Mutating a minibinder against a Bacillus GyrI-like protein

The surface covered by the binder ran along a target helix bearing both charged and hydrophobic side chains, across a neighbouring strand, and onto loops containing tyrosines and lysines. The target was a GyrI-like domain-containing protein from Bacillus, and the binder was a helical protein of 68 residues. Every structure and outcome here was computed, and none was measured.

Target sequence: MEIQVVTLQPKKVVGIGWTGPYSELHHIPKLFDELAGREQDIQKRKGTSYICPFHDRKTDFTYYVTVEVEAFDRVPEGMVALDLPAQTYASTTFHGHAKDVQEAYVTVFRWMEEQGYKKDYHALSLEIYHEEDEDINRSEDERKFDLYVPLIK

Starting binder: NEAVERMKSVVKDAKEDANDEYIELRLVRLIVEILIEDNTEEIKKLVKQLPDIVKKYKKFFKDYLKDN

Predicted structure:
Amino acid sequence: MEIQVVTLQPKKVVGIGWTGPYSELHHIPKLFDELAGREQDIQKRKGTSYICPFHDRKTDFTYYVTVEVEAFDRVPEGMVALDLPAQTYASTTFHGHAKDVQEAYVTVFRWMEEQGYKKDYHALSLEIYHEEDEDINRSEDERKFDLYVPLIK
Amino acid sequence: NEAVERMKSVVKDAKEDANDEYIELRLVRLIVEILIEDNTEEIKKLVKQLPDIVKKYKKFFKDYLKDN
């Protein structure tokens, strides 16, 4: 697994979010289904990827399933618009069994520690799912996506 | 101490709600994340309240739980 430091430029995203306890992670797959059924309502969509910002905080966990847009013209009912700022990340492509995703994050956190980086707890992490990997991600056990852990030096 | 309060919350969830492997894996990842950030004896003591999880996921914990 090869980890890179990348800086992403600002993005505008529109989609659906969920906040709740870690014991209720089963809601996250439902967000993907809900967005897929309503994504045609989103105007000025840019590209075909799902951009999934999230954060792990002391008492809550928030996950968004979104698409990038050129502008916030009209946000569909029940959706949110987020301005993602320019941000530097430790980034890698995950491809493997869904049960190995959390170990991949541990590997990135260890790598960041070894490099002298810290996680930026004031910024969202990202998971980006690409259209060409849709068949893999529809499977029960296999996932492929890019992960982004925000960092400060 | 914010790291202590984060760890208390995660350990409580792991005791009460870690009956699904995916939930358990995410909680373990959060525990290791906090240990990397703050490796104090108070933090390690909280993690040691989960002996079965520490044993099951030994490769995640490596030497983060060793005494300083």
């Amino acid at each position: 697994m090869e980890i890179q430091v990348v800086t992403l430029q600002p993005k505008k995203v529109v989609g659906i979010g969920w906040t709740g306890p870690y014991s209720e992670l089963h809601h996250i797959p439902k967000l993907f289904d809900e967005l897929a059924g309503r994504e045609q309502d989103i105007q000025k969509r840019k590209g075909t990827s799902y951009i999934c910002p999230f954060h792990d905080r002391k008492t809550d966990f928030t996950y968004y399933v979104t698409v990038e847009v050129e502008a916030f013209d009209r946000v569909p009912e029940g959706m949110v618009a987020l301005d993602l700022p320019a941000q530097t990340y430790a980034s890698t492509t995950f491809h493997g069994h869904a049960k190995d995703v959390q170990e991949a994050y541990v590997t990135v956190f260890r790598w960041m520690e070894e490099q002298g980086y810290k996680k930026d707890y004031h910024a969202l992490s990202l998971e980006i799912y690409h259209e060409e990997d849709e068949d893999i991600n529809r499977s029960e056990d296999e996932r492929k996506f890019d992960l982004y852990v925000p960092l400060i030096k | 101490n914010e790291a202590v309060e984060r760890m208390k919350s995660v350990v409580k969830d792991a005791k009460e709600d870690a009956n699904d492997e995916y939930i358990e894996l995410r909680l373990v990842r959060l525990i290791v994340e906090i240990l990397i950030e703050d490796n104090t004896e108070e933090i390690k003591k909280l993690v040691k309240q989960l002996p079965d999880i520490v044993k099951k996921y030994k490769k995640f914990f490596k030497d983060y739980l060793k005494d300083n």

The binder's second helix made most of the contacts, flanked by its first and fourth. Each step was built on the best design so far, the incumbent, and compared with it.

Step 1. E21K reversed a charge on the second helix, where binder Glu21 had formed a salt bridge with target Lys99. Computed binding went down, and the starting design stayed. The new lysine sat close to Lys99, and binder Asp17 lost its contact with target Ser23. Trading an attraction for a pair of like charges was a plausible cost.

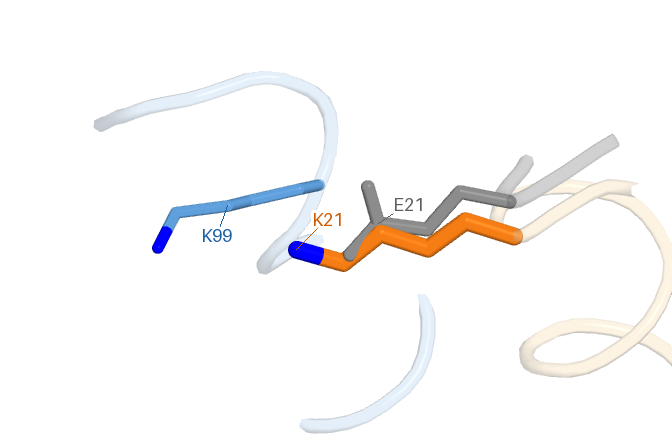
E21K beside target Lys99, with the old side chain in gray, the new one in orange and target residues in blue. Here and below, any dashes link polar atoms that lie close in one sampled model; the description keeps to bonds found in a majority of the models.

Step 2. Y22F+I36L altered both ends of that helix. Binder Tyr22 had rested on target Ala98 and Lys99, and binder Ile36 on target Phe109, Arg110 and Glu113. The pair was predicted to impair binding severely and was dropped. The model could not place the variant reliably, so either the missing hydroxyl or the altered branching might have been responsible.

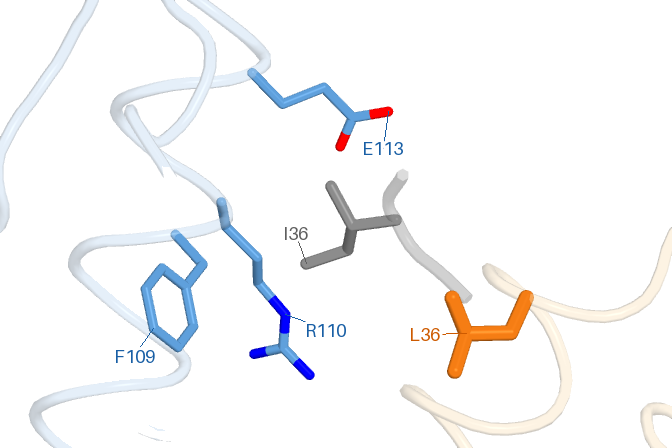
I36L, overlaid on the earlier design's pose, with target Phe109, Arg110 and Glu113.

Step 3. E21N put a shorter, neutral amide in place of the glutamate paired with target Lys99. This was expected to hurt badly, and Glu21 remained. No dependable pose emerged. Both replacements had removed the negative charge, which suggested that it was useful here, though the contacts did not explain why asparagine fared worse than lysine.

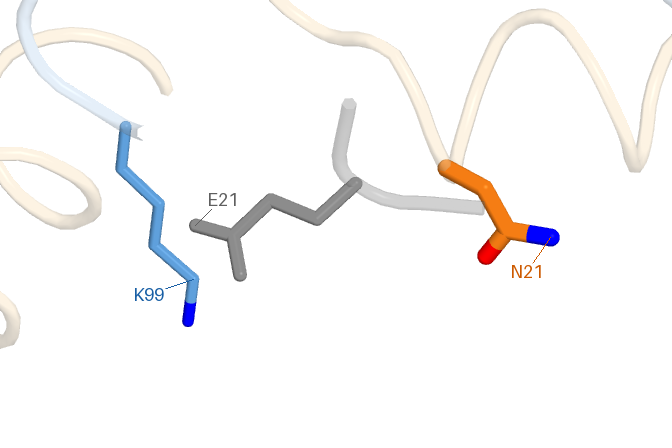
E21N, overlaid on the earlier design's pose, next to target Lys99.

Step 4. I43V trimmed a methyl group from the third helix, where binder Ile43 had no consistent contact with the target. Predicted binding improved, and this variant became the incumbent. Valine made no lasting contact either, while binder Asp17 left target Ser23 and the backbone of binder Lys59 lost its hydrogen bond to target Arg110. None of that explained the gain; a change in the binder's own packing was one possibility.

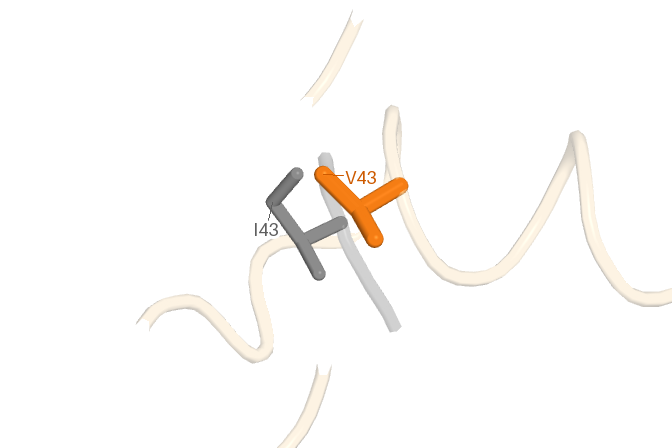
I43V, with no target residue near enough to be drawn.

Step 5. V10L+D13Q changed the first helix, where binder Val10 had made no regular target contact and Asp13 had lain against target Tyr22. By the model, the result was more likely to bind, and both mutations were carried forward. Leu10 grazed target Lys58, Gln13 hydrogen-bonded to that lysine's backbone, and binder Ser9 now packed against it too. Farther away, binder Glu37 gained a hydrogen bond to the backbone of target Lys119. A closer fit around Lys58 may have helped, but neither mutation could be credited alone.

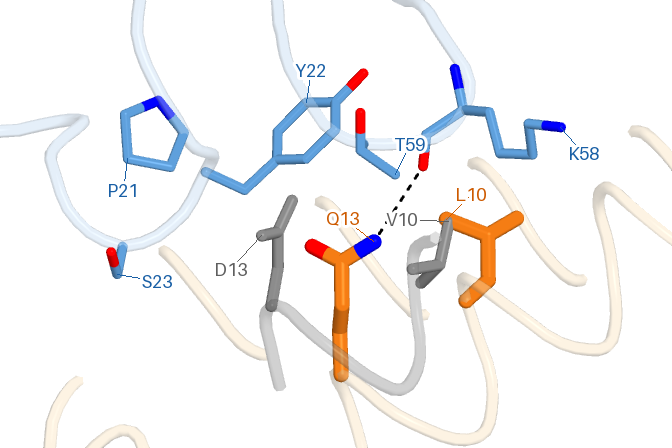
V10L+D13Q near target Pro21, Tyr22, Ser23, Lys58 and Thr59.

Step 6. R29H replaced an arginine in the middle of the second helix. It had made a salt bridge to target Asp56, hydrogen-bonded to target Gln102 and packed against target Tyr105 and Val106. Computed binding fell steeply, so Arg29 stayed. The variant had no trustworthy pose. Histidine, shorter and mostly uncharged, probably could not both span that surface and pair with Asp56.

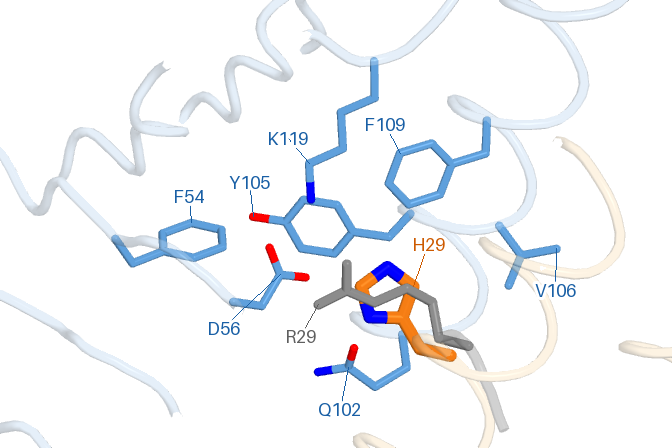
R29H among target Phe54, Asp56, Gln102, Tyr105, Val106, Phe109 and Lys119.

Step 7. E5D+R26V combined mutations in the first and second helices. Binder Glu5 had only brushed target Lys58, whereas binder Arg26 had packed on target Tyr22, Leu25 and Gln102 and formed a salt bridge with target Asp56. The variant was far less likely to bind, by the model, and was discarded. Its placement was uncertain. Losing the arginine's reach and charge seemed the likelier cause, but this step could not separate the mutations.

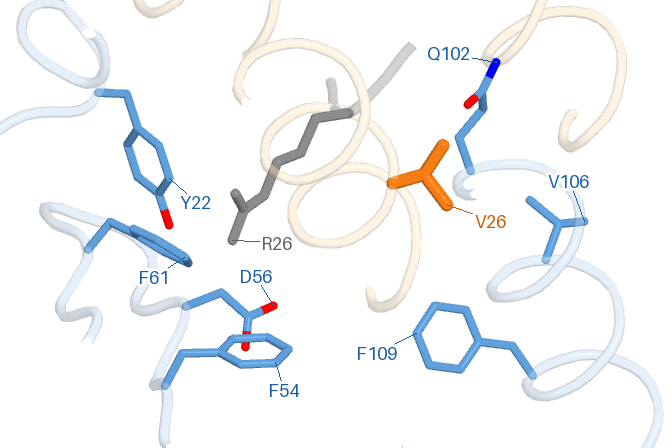
R26V with target residues including Tyr22, Phe54, Asp56, Phe61 and Gln102.

Step 8. E33D took one methylene from binder Glu33, which had lain on target Phe109 and made a salt bridge with target Lys119. A large loss of binding was predicted, and the incumbent held. The model settled on no reliable pose. Since the charge was unchanged, the shorter reach was the natural suspect.

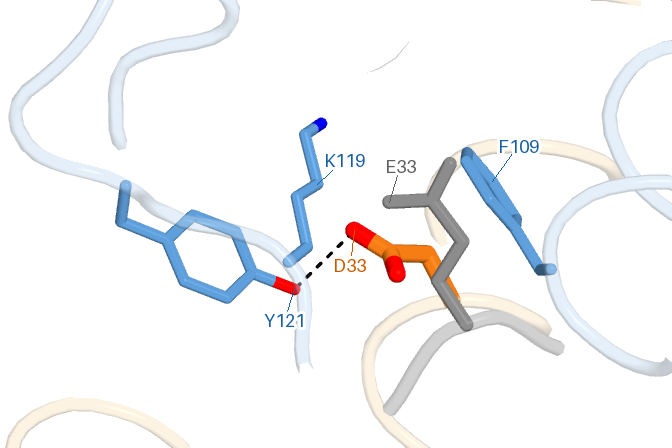
E33D beside target Phe109, Lys119 and Tyr121.

Step 9. L25I moved the branch point of binder Leu25, which had packed against target Lys99 and Gln102. It was expected to hurt a great deal and was not kept. Isoleucine touched Gln102 but no longer Lys99. Binder Tyr22 also lost target Ala98, and binder Glu37 lost its hydrogen bonds to target Lys119 and Tyr121, although some packing appeared elsewhere. Branching next to the backbone may have changed how the whole helix was seated.

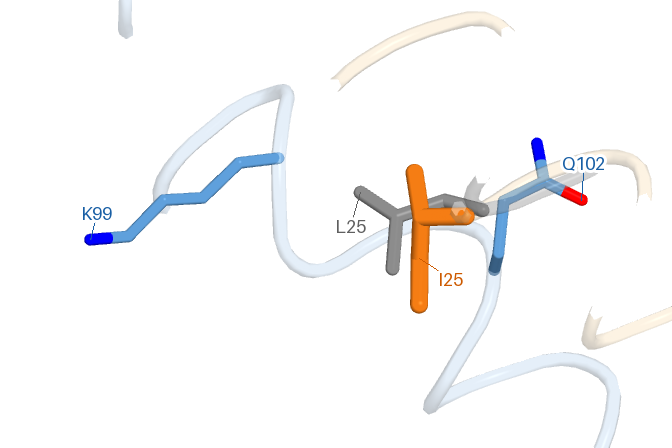
L25I with target Lys99 and Gln102.

Step 10. L10E introduced an acid where binder Leu10 had lightly touched target Lys58. Computed binding dropped sharply, and leucine was retained. No convincing pose was found, despite the opposite charge nearby. Valine and leucine had both been compatible with docking, so this position probably needed a hydrophobic side chain, perhaps for the binder's own packing.

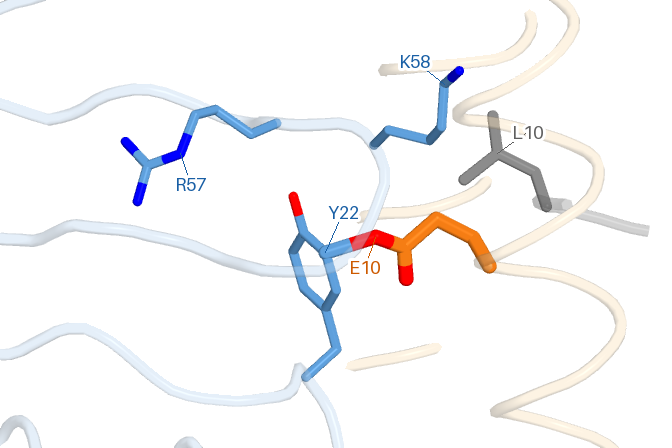
L10E near target Tyr22, Arg57 and Lys58.

Step 11. E33G removed the side chain that had contacted target Phe109 and Lys119. The model made this variant much less likely to bind, and it was set aside. It could not be docked with confidence. Glycine had nothing with which to reach either residue, and may also have loosened the helix.

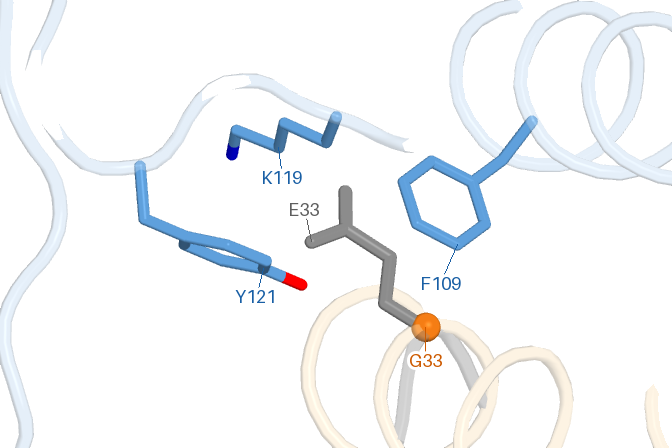
E33G, overlaid on the earlier design's pose, with target Phe109, Lys119 and Tyr121.

Step 12. E33N offered a short amide in place of the same glutamate, the partner of target Phe109 and Lys119. Binding was predicted to be greatly impaired, leaving the incumbent unchanged. The pose was again unresolved. Like aspartate, asparagine was presumably too short to fill the gap.

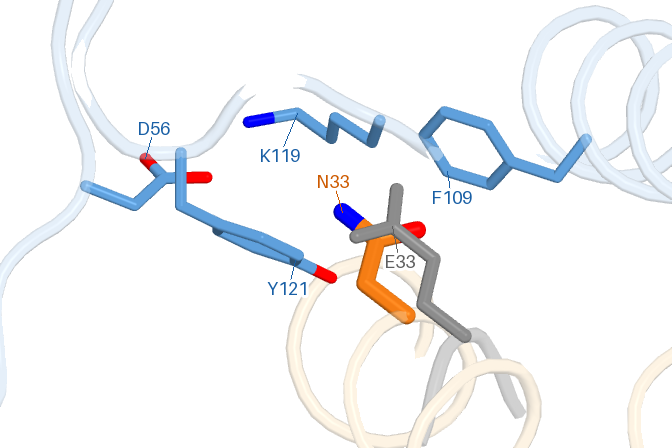
E33N among target Asp56, Phe109, Lys119 and Tyr121.

Step 13. E33Y put an aromatic ring where the glutamate had met target Phe109 and Lys119. Computed binding stayed about level, and Glu33 was kept. Tyrosine packed against both residues without a salt bridge. Elsewhere, the pairing of binder Glu21 with target Lys99, which had lapsed in the incumbent, returned, while binder Glu37 lost its bond to the Lys119 backbone. A neutral residue could evidently serve at position 33, perhaps provided it reached far enough.

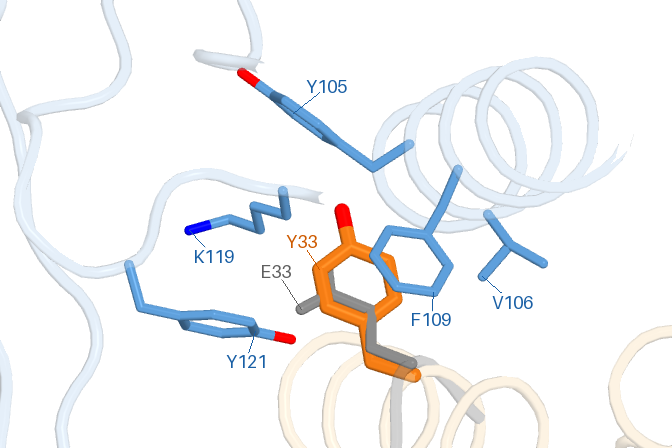
E33Y with target Tyr105, Val106, Phe109, Lys119 and Tyr121.

Step 14. Q13W exchanged binder Gln13, hydrogen-bonded to the backbone of target Lys58, for a bulky ring. This was expected to hurt, and glutamine stayed. Tryptophan packed on target Tyr22, but both position 13 and binder Ser9 lost their hydrogen bonds to Lys58, and binder Leu27 lost that tyrosine. The new contacts, including one between binder Asp20 and target His26, apparently did not repay the losses.

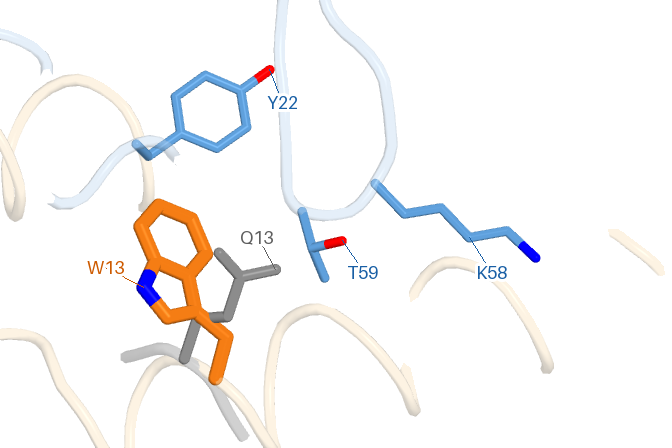
Q13W near target Tyr22, Lys58 and Thr59.

Step 15. E33I placed a branched hydrocarbon at the position that had touched target Phe109 and Lys119. Predicted binding went far down, and the mutation was rejected. Isoleucine kept no stable target contact, binder Glu37 lost the Lys119 backbone, and binder Lys62 no longer packed on target Arg110. Hydrophobicity without reach seemed insufficient.

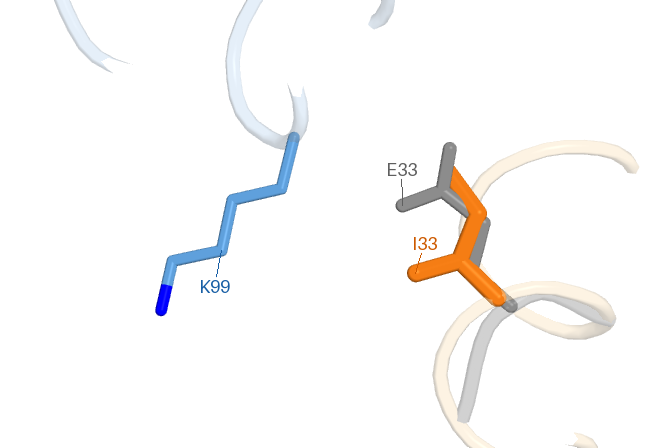
E33I, with the earlier binder overlaid on the new pose and target Lys99 drawn.

Step 16. D17L changed the loop between the first and second helices, where binder Asp17 had no persistent contact in the incumbent. The mutation was predicted to improve binding and gave a new incumbent. Leucine packed on target Tyr22 and Ser23, binder Ile23 gained contact with that tyrosine, and binder Glu21 regained its salt bridge to target Lys99, although binder Glu37 lost the Lys119 backbone. A nonpolar side chain probably suited the aromatic ring better than a carboxylate had.

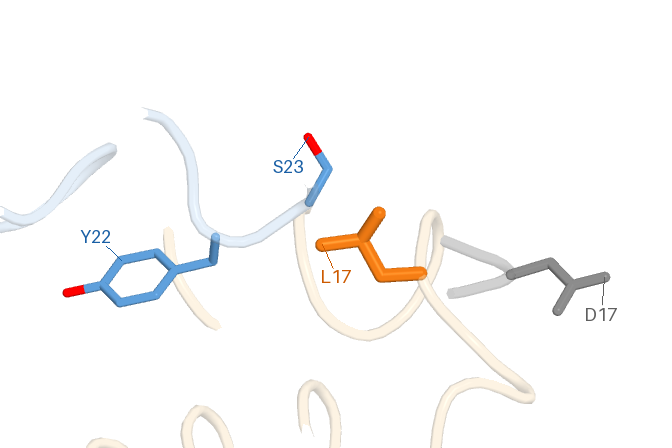
D17L with target Tyr22 and Ser23.

Step 17. E33T substituted a small, branched alcohol for the glutamate bridging to target Lys119 beside Phe109. It was expected to hurt severely and went no further. Threonine still touched Phe109 but not Lys119, and binder Glu21 came away from target Lys99. This fitted the inference that position 33 had to reach both Phe109 and Lys119, as only glutamate and tyrosine had been seen to do.

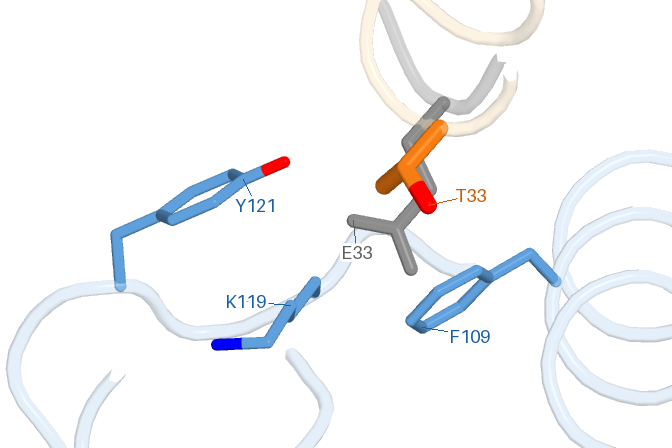
E33T beside target Phe109, Lys119 and Tyr121.

Step 18. I23V+Y64F made both side chains slightly smaller. Binder Ile23 had packed on target Tyr22, Ser23 and Leu25, and binder Tyr64, near the chain's end, had skimmed target Arg110. The pair made little difference to computed binding and was not adopted. Valine kept target Tyr22 and Leu25 but lost Ser23, while phenylalanine settled on Arg110 and binder Lys62 moved off it. Small gains and losses may have cancelled.

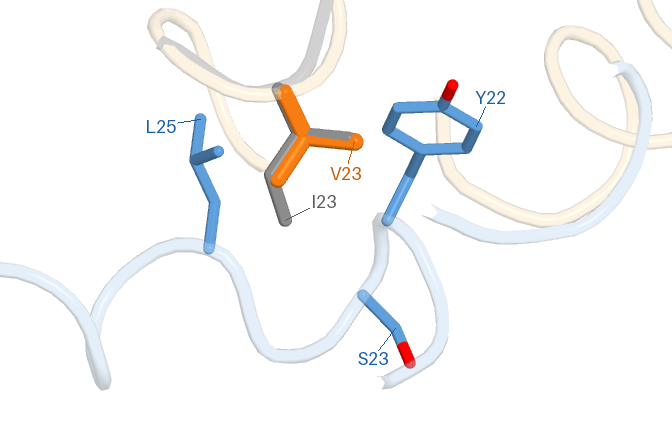
I23V with target Tyr22, Ser23 and Leu25.

Step 19. E5D shortened binder Glu5, which had made only glancing contact with target Lys58. The variant was about as likely to bind, by the model, and the incumbent stood. Aspartate touched Lys58 just as lightly, and binder Asp20 gained contact with target His26. This tolerance pointed to R26V as the main problem in step 7, although the incumbent had changed since then.

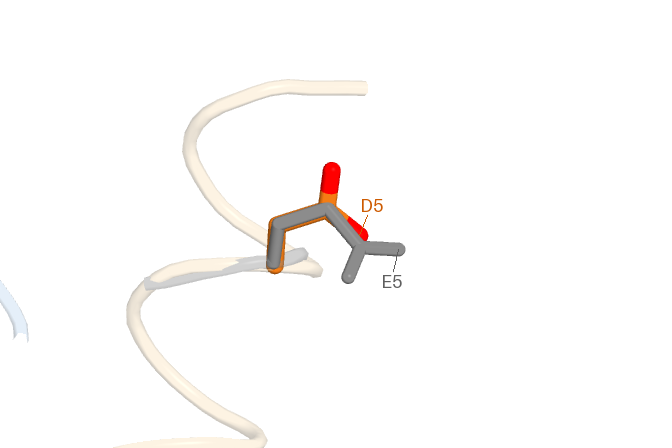
E5D, with no target residue close enough to appear.

The best design was the one from step 16, carrying V10L+D13Q+D17L+I43V. It was predicted to bind far better than the start, and its interface was modelled with confidence.

Final binder: NEAVERMKSLVKQAKELANDEYIELRLVRLIVEILIEDNTEEVKKLVKQLPDIVKKYKKFFKDYLKDN

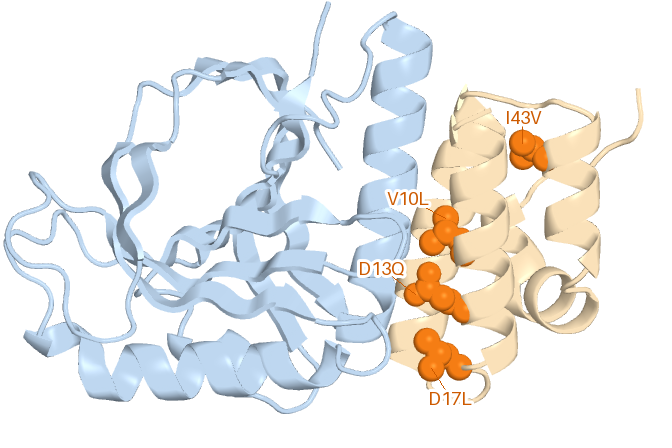
The whole final complex, with the target in pale blue, the binder in pale orange and the side chains that differ from the start as orange spheres.

So what did this target want? The predictions favored keeping the second helix as it was. That meant binder Arg29, and probably Arg26, reaching target Asp56; an acid at binder position 21 and leucine at 25 beside target Lys99; and a long side chain at 33, glutamate or tyrosine, spanning target Phe109 and Lys119. Binder Tyr22 and Ile36 were best left in place, though they were only tested together.

Around that helix, the predictions favored leucine at binder position 17 against target Tyr22 and Ser23, hydrophobic Leu10 together with Gln13 hydrogen-bonding to the backbone of target Lys58, and valine at 43, away from the interface. The things to avoid, by the model, were shortening the arginines, short or beta-branched residues at 33, isoleucine at 25, losing the acid at 21, an acid at 10, and a bulky ring at 13.